Mutating an antibody Fv against a bacterial pyrimidine/purine nucleoside phosphorylase

Target, pyrimidine/purine nucleoside phosphorylase: MDFTNATIIKKANVYFDGKVSSRTVVLPSGERKTLGFMMPGEYVFGTDAPELMELLAGQAEVRLKEEDPPKTYREGDTFSVPGKSSYSIRAITCLDYCCSYL

Starting Fv, numbered sequentially along each chain: VH: EVQLVESGGVVVQPGGSLRLSCAASGFSFFLAFMSWVRQAPGKGLEWVSLILTFGTSTYYADSVKGRFTISRDNSKNSLYLQMSSLRAEDTALYYCASNPTDYSVGRLYAIAVWGKGTTVTVSS VL: DIQMTQSPSSLSASVGDRVTITCQASQVIDNKLNWYQQKPGKAPKLLIYDATKLFTGVPSRFSGSGSGTDFTFTISSLQPEDIATYYCQQDGLDPQTFGPGTKVDIK

Backbone model:
Amino acid sequence: MDFTNATIIKKANVYFDGKVSSRTVVLPSGERKTLGFMMPGEYVFGTDAPELMELLAGQAEVRLKEEDPPKTYREGDTFSVPGKSSYSIRAITCLDYCCSYL
Amino acid sequence: EVQLVESGGVVVQPGGSLRLSCAASGFSFFLAFMSWVRQAPGKGLEWVSLILTFGTSTYYADSVKGRFTISRDNSKNSLYLQMSSLRAEDTALYYCASNPTDYSVGRLYAIAVWGKGTTVTVSS
Amino acid sequence: DIQMTQSPSSLSASVGDRVTITCQASQVIDNKLNWYQQKPGKAPKLLIYDATKLFTGVPSRFSGSGSGTDFTFTISSLQPEDIATYYCQQDGLDPQTFGPGTKVDIK
Repeated sequence: MDFTNATIIKKANVYFDGKVSSRTVVLPSGERKTLGFMMPGEYVFGTDAPELMELLAGQAEVRLKEEDPPKTYREGDTFSVPGKSSYSIRAITCLDYCCSYL
Repeated sequence: EVQLVESGGVVVQPGGSLRLSCAASGFSFFLAFMSWVRQAPGKGLEWVSLILTFGTSTYYADSVKGRFTISRDNSKNSLYLQMSSLRAEDTALYYCASNPTDYSVGRLYAIAVWGKGTTVTVSS
Repeated sequence: DIQMTQSPSSLSASVGDRVTITCQASQVIDNKLNWYQQKPGKAPKLLIYDATKLFTGVPSRFSGSGSGTDFTFTISSLQPEDIATYYCQQDGLDPQTFGPGTKVDIK
């Protein structure tokens, strides 16, 4: 779904030497999201608040817990990450994603 | 307690093969980049290889490319180095090494955790 | 491959002296330079990362500076426990490379 009447923060968030980048959007409700892009590669991210990741395009493997095998996600899929946690992700293709901060 | 424990180092003939193992404990292995670093007797440190978290991105020093294969098994918290076509200059103490996960995003390759090493001797 | 050089190859200094070690990369590596300490018979320890940042738990007498190709590591007041070999290492370009090391002794 598209966002309407959102505030867009001009300065990008840039990670991994430019292989991952995103922009922050703030909805009229005050809800914060980031719209991001990842080049193919393997990354680790940490969370403060719980996050909901939505894949808008591409395919990834994600591992949220040491004891679980990685899971594959693709366009239309979502996954949740607990707050104050970390996860590893392999962008199999370029990824287009939306991250919601809960 | 964070630990990396290497094993598999032995005396081997030139042209031989050997597999080194490293058992990790006390940290989230699946979130760590892993490396092998070696040190020949009386010499300095030499970076050998790096593997990223899923094991699909691997990197090698030119001196070992084509002869060594790094791999990992995240279900067993284990890192491996398969060595083949061994040469006398491969004689060294081989360290298992890790990048700590307490750094900010984007800090990938600094080596904060080291094992005690396992000795490989290539002798004719 | 990027070659790393260190100077001096060895030094002796008195307790309390300021010790300076330099590291030079054959190509620009921005701030992608780390410093390690290796005491005799022990595994290396990370001291400085990203050229200037002190790793957790490392005493403040250790510091790093520089960017691009020229880097400096300093011990502001040498202590007996600082007897070791110190290595620089670049991690900005594949393959990663270590410098040859600088041996530091107490005279």

All structures and changes in binding described here were computed, not measured.

Step 1 introduced heavy-chain L31Y and F54V, and predicted affinity fell sharply. Leu31 had rested against target Val44, Ser86, Tyr87 and Ser88, while Phe54 covered a patch including Glu61, Val62, Ile89 and Arg90. The variant could not be placed reliably, so crowding by tyrosine and lost coverage from valine were only possible explanations.

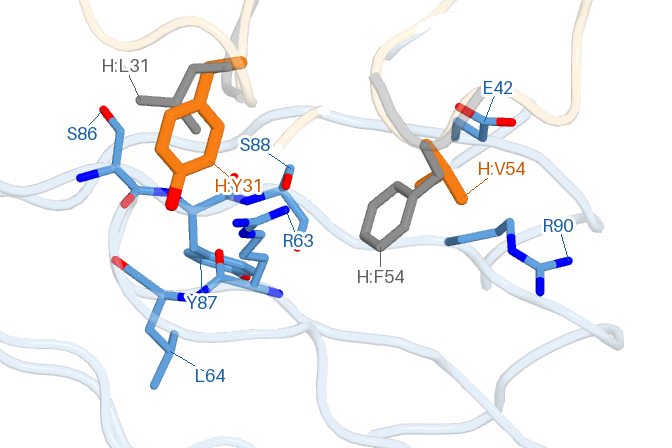
Heavy-chain L31Y and F54V overlaid on the parent pose near target Glu42, Ser88 and Arg90, with old side chains gray, new ones orange and target residues blue. The close-ups each come from a single predicted structure, whose polar contacts are dashed; the text counts only contacts that most of the models share.

Step 2 combined heavy-chain L31F, F33Y and T53I, and was predicted to bind far worse. Thr53 had touched target Ser88 and hydrogen-bonded through its backbone to Glu42, whereas Phe33 was peripheral. All three mutations added bulk, perhaps too much, but no dependable complex emerged to show this.

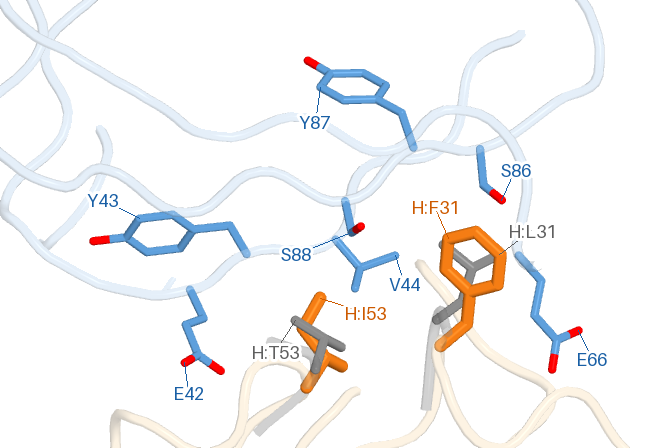
Heavy-chain L31F and T53I beside target Glu42, Val44 and Ser88.

With heavy-chain F54T and S57N in step 3, predicted affinity was much lower. The mutations removed the broadly packed ring and a serine hydroxyl that had bonded to target Glu42. Either loss could have mattered, and the new binding geometry was uncertain.

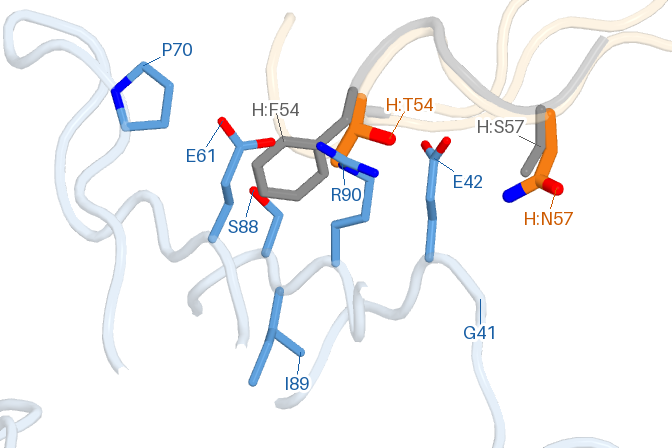
Heavy-chain F54T and S57N overlaid on the parent pose near target Glu42, Ile89 and Arg90.

Step 4 made heavy-chain T56A, V105G and Y109L, and predicted affinity rose substantially. Ala56 gave up threonine's side-chain hydrogen bond to target Glu42 but kept the backbone bond and the packing against Arg90. Val105 had only grazed target Tyr15, whereas Gly105 formed a backbone-to-backbone hydrogen bond with Phe16, possibly because flexible glycine let CDR-H3 approach more closely. Position 109 made no lasting contact before or after. No mutation could be credited alone, and all three entered the parent sequence.

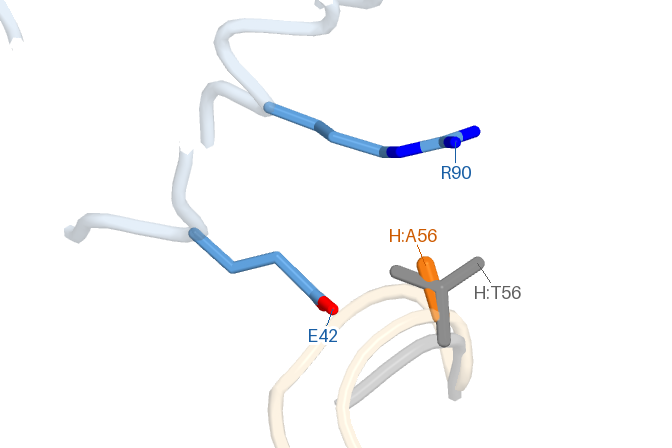
Heavy-chain T56A with target Glu42 and Arg90.

Heavy-chain S104F and R107N, in step 5, left predicted affinity about unchanged. Position 104 traded a glancing contact with target Tyr15 for one with Gly46. Asn107 lost arginine's packing against target Phe16 and its salt bridge to Asp17, suggesting that these were dispensable or that Phe104 compensated. The parent sequence was kept.

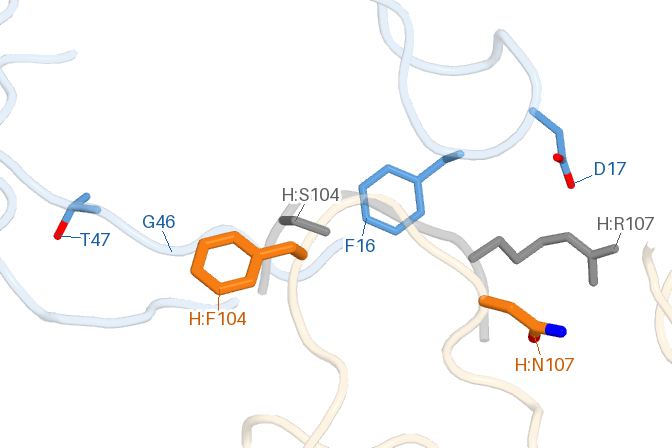
Heavy-chain S104F and R107N near target Phe16, Asp17 and Gly46.

Step 6 paired heavy-chain T53A with S104I, and predicted affinity fell steeply. Ala53 kept its backbone bond to target Glu42, and Ile104 gained packing against Gly46. However, heavy-chain Gly55 lost its own backbone bond to Glu42, hinting that threonine had helped shape this CDR-H2 turn.

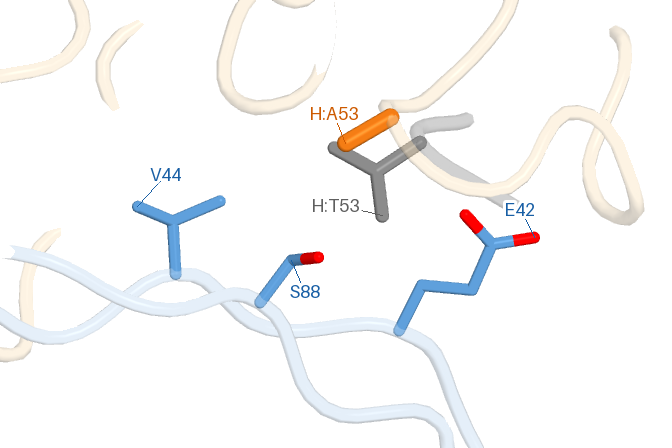
Heavy-chain T53A beside target Glu42, Val44 and Ser88.

The step 7 variant, heavy-chain F54L, S57G and R107T, was predicted to bind much worse and had no trustworthy placement. It lacked the ring at 54, the hydroxyl bonded to target Glu42 and the charge paired with Asp17. Since losing Arg107 had been tolerated in step 5, the CDR-H2 mutations were the likelier cause.

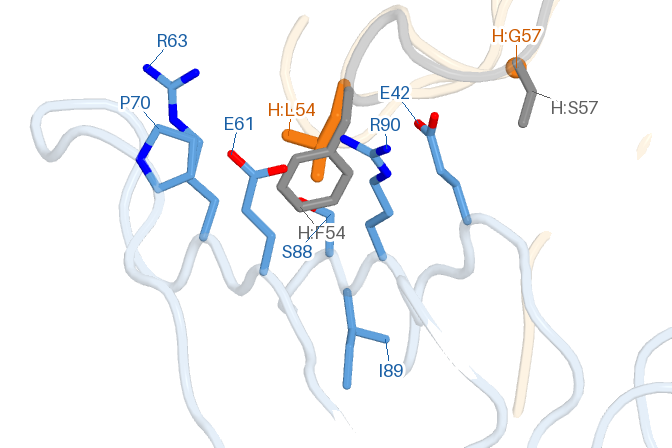
Heavy-chain F54L and S57G near target Glu42, Arg63 and Arg90.

Step 8 brought in heavy-chain S28P, F30P and F54Y, and predicted affinity was far lower. Ser28 had only brushed target Glu66, but Phe30 had lain along Arg63, Leu64, Lys65 and Glu66. The prolines may have distorted CDR-H1, or tyrosine's hydroxyl may have fitted poorly; the modelled complex was too uncertain to tell.

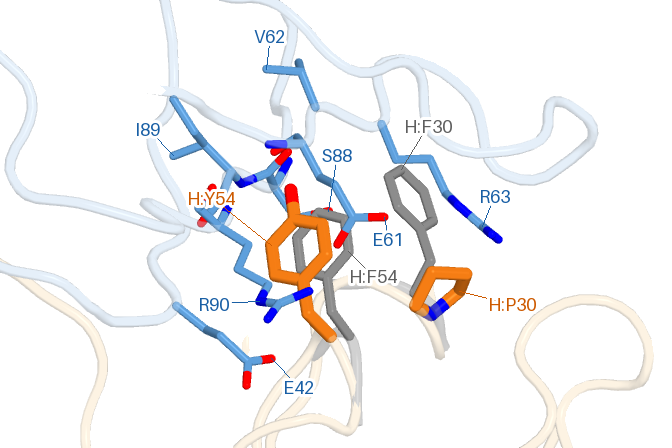
Heavy-chain F30P and F54Y overlaid on the parent pose near target Glu61, Arg63 and Arg90.

In step 9, heavy-chain P100I and Y103T were predicted to bind better. Thr103 kept the backbone-to-backbone hydrogen bond with target Gly46 while giving up tyrosine's packing against Val44 and Ser86. Neither residue at 100 touched the target consistently, so the contacts did not explain the gain. Both mutations joined the parent sequence.

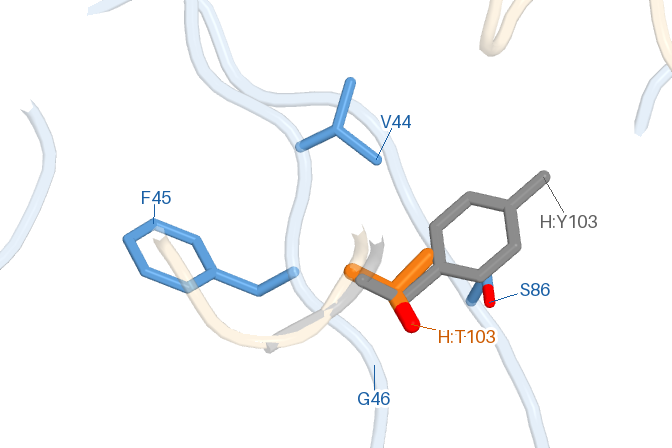
Heavy-chain Y103T with target Val44, Gly46 and Ser86.

Step 10 tested heavy-chain F30R and L31T, and predicted affinity fell a long way. Arg30 hydrogen-bonded to the backbone of target Glu66, but no longer packed against Leu64 or Lys65 and brought a positive charge close to Arg63. The shorter, more polar Thr31 skimmed the strands that leucine had covered. Nearby, heavy-chain Thr53 lost its packing with target Ser88, and Phe54 exchanged target Val62 and Arg63 for Pro70.

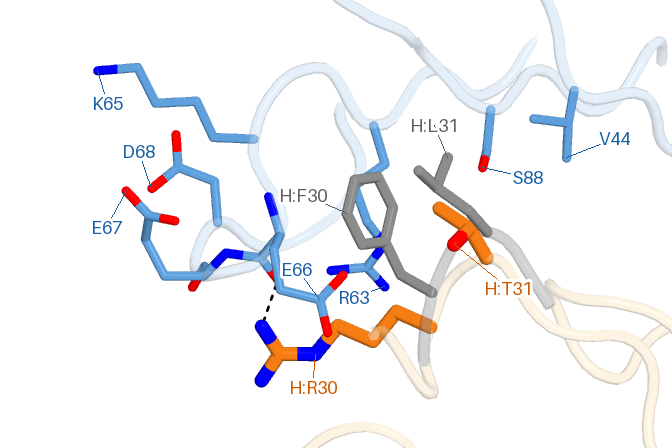
Heavy-chain F30R and L31T near target Val44, Arg63 and Glu66.

For heavy-chain F33D, L52K and G106R in step 11, predicted affinity was much lower. Leu52 had leaned on target Glu42, while Phe33 and Gly106 made only faint contacts. Lysine might have been expected to pair with that glutamate, but no credible arrangement emerged. The new charges may have been hard to accommodate.

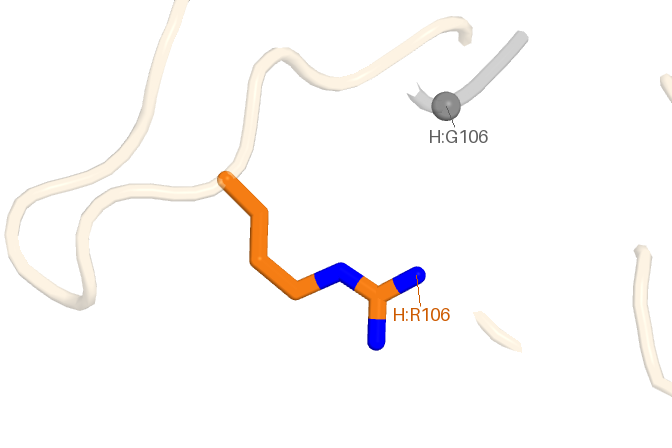
Heavy-chain G106R overlaid on the parent pose, with no target residue near enough to draw.

Step 12, heavy-chain F27S and G55S, was predicted to bind far worse. Position 27 still grazed target Glu66, but Ser55 lost the backbone bond to Glu42, and new packing between heavy-chain Thr103 and target Gly46 did not make up the difference. Glycine may have allowed a turn that serine disfavored, though losing Phe27 could also have unsettled CDR-H1.

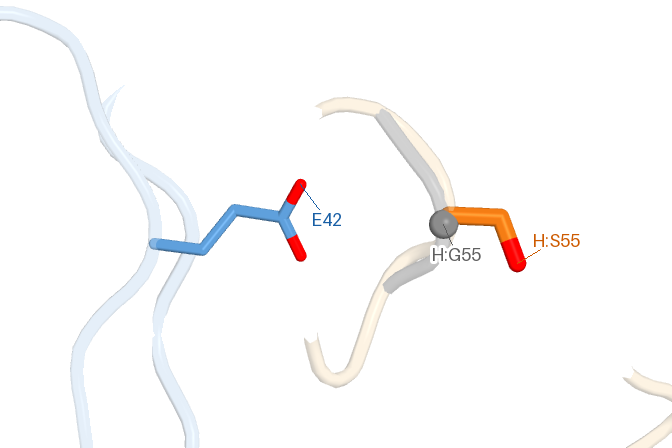
Heavy-chain G55S beside target Glu42.

Step 13 combined heavy-chain F30Q with L31T, and predicted affinity fell sharply. Gln30 hydrogen-bonded to target Arg63 and the Glu66 backbone but lost the packing with Leu64 and Lys65, and Thr31 made only slight contact. Heavy-chain Asn77 lost its bond to target Glu66, and Phe54 traded target Arg63 for Pro70. Because glutamine is neutral, repulsion alone seemed unlikely to explain step 10; both variants had lost CDR-H1 packing.

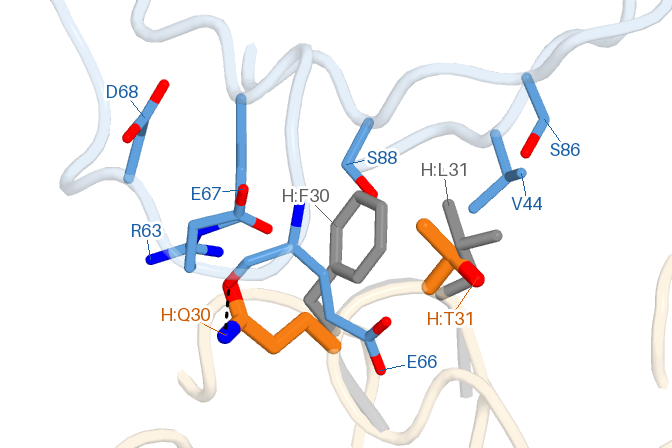
Heavy-chain F30Q and L31T near target Arg63, Glu66 and Ser88.

Heavy-chain F54Q, A56R and G105Y followed in step 14, with far lower predicted affinity. Position 54 lost its ring, an arginine replaced the alanine lying against target Arg90, and a bulky residue replaced the glycine bonded to Phe16. Each was a plausible liability, but the variant's contacts could not be established.

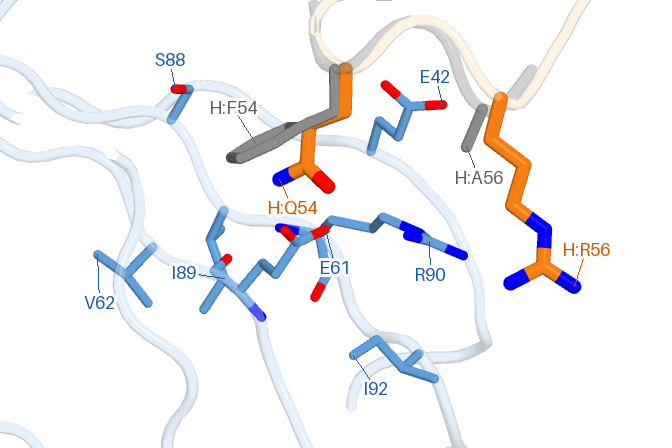
Heavy-chain F54Q and A56R overlaid on the parent pose near target Glu42, Ile89 and Arg90.

Step 15 carried heavy-chain F30S, A56R and T103D and was predicted to bind much worse. Serine offered little surface to the target stretch from Arg63 to Glu66, Arg56 risked repelling target Arg90, and Asp103 added charge at the bond to Gly46. Without a reliable structure, these remained inferences.

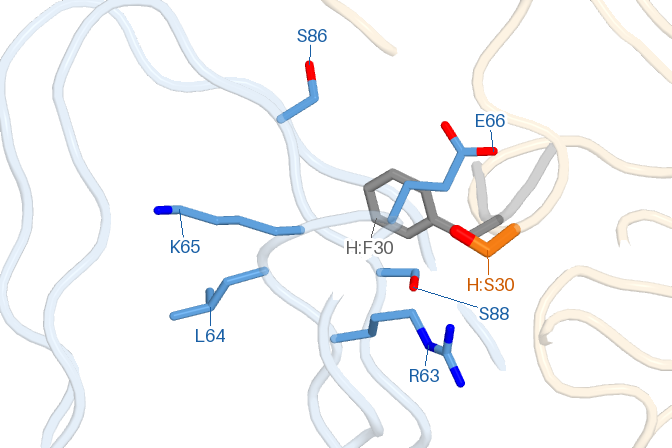
Heavy-chain F30S overlaid on the parent pose near target Arg63, Leu64, Lys65 and Glu66.

After heavy-chain L52N and T103S in step 16, predicted affinity fell steeply, and the complex was poorly defined. Serine could in principle have kept the backbone bond to target Gly46, so suspicion leaned toward the loss of leucine's packing against Glu42.

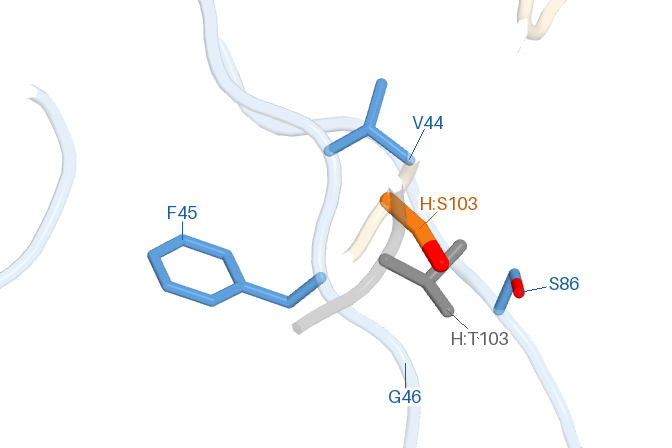
Heavy-chain T103S with target Val44, Phe45 and Gly46.

Step 17 introduced heavy-chain L31Q, L52V and G105D, and predicted affinity was far lower. The residue facing target Val44 and Tyr87 became polar, the one against Glu42 became shorter, and the glycine bonded to Phe16 became an acid, possibly near Asp17. No convincing binding mode was found to distinguish these effects.

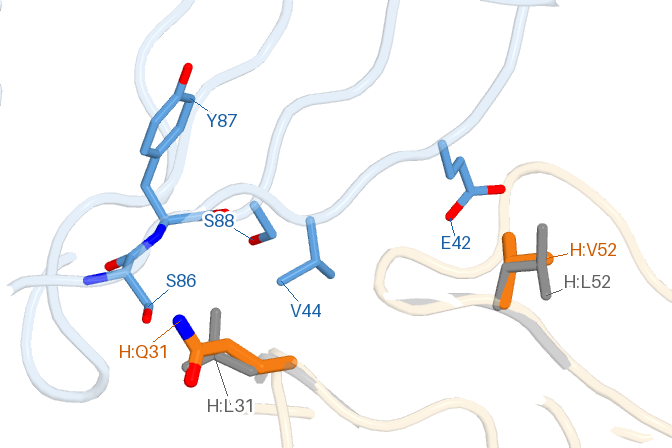
Heavy-chain L31Q and L52V overlaid on the parent pose near target Glu42, Val44 and Tyr87.

The best design overall came from step 9 and carried heavy-chain T56A, P100I, Y103T, V105G and Y109L. It was predicted to bind far better than the starting Fv, with a confidently modelled interface.

Final sequence: VH: EVQLVESGGVVVQPGGSLRLSCAASGFSFFLAFMSWVRQAPGKGLEWVSLILTFGASTYYADSVKGRFTISRDNSKNSLYLQMSSLRAEDTALYYCASNITDTSGGRLLAIAVWGKGTTVTVSS VL: DIQMTQSPSSLSASVGDRVTITCQASQVIDNKLNWYQQKPGKAPKLLIYDATKLFTGVPSRFSGSGSGTDFTFTISSLQPEDIATYYCQQDGLDPQTFGPGTKVDIK

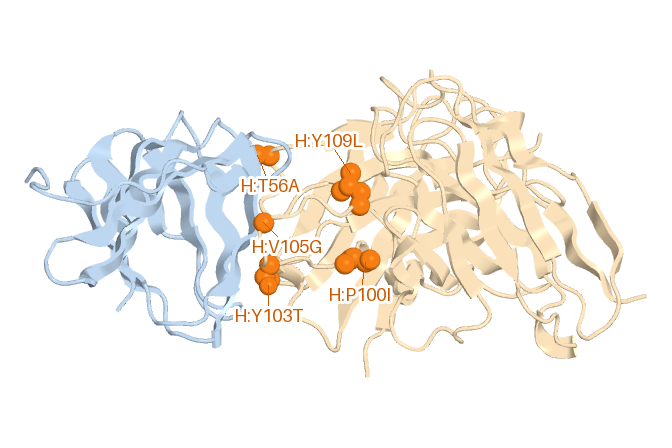
The final complex, with the target pale blue, the binder pale orange and side chains changed from the start as orange spheres.

The predictions favored a hydrophobic set of heavy-chain residues: Phe30 along target Arg63 to Glu66, Leu31 on Val44 and Ser86 to Ser88, and Phe54 across Glu61 to Arg63 and Ser88 to Arg90. Although these patches are rich in polar residues, their backbones and side-chain carbons offer surface for packing. Every variant that replaced one of the three, even conservatively, had much lower predicted affinity, though always alongside other mutations.

Around target Glu42, the predictions favored an intact heavy-chain turn, with Leu52 packing against it, backbone hydrogen bonds from Thr53 through Ser57, glycine at 55, a small residue at 56 and a hydroxyl at 57. In CDR-H3 they favored compact Thr103 and Gly105, bonded to the backbones of target Gly46 and Phe16. Heavy-chain Asn77 bonded to target Glu66, and light-chain Lys32 and heavy-chain Arg107 paired with Asp17, although Arg107 appeared replaceable. The predictions argued against trading CDR-H1 packing for polar contacts, disturbing the CDR-H2 turn, or placing positive charge beside target Arg63 or Arg90.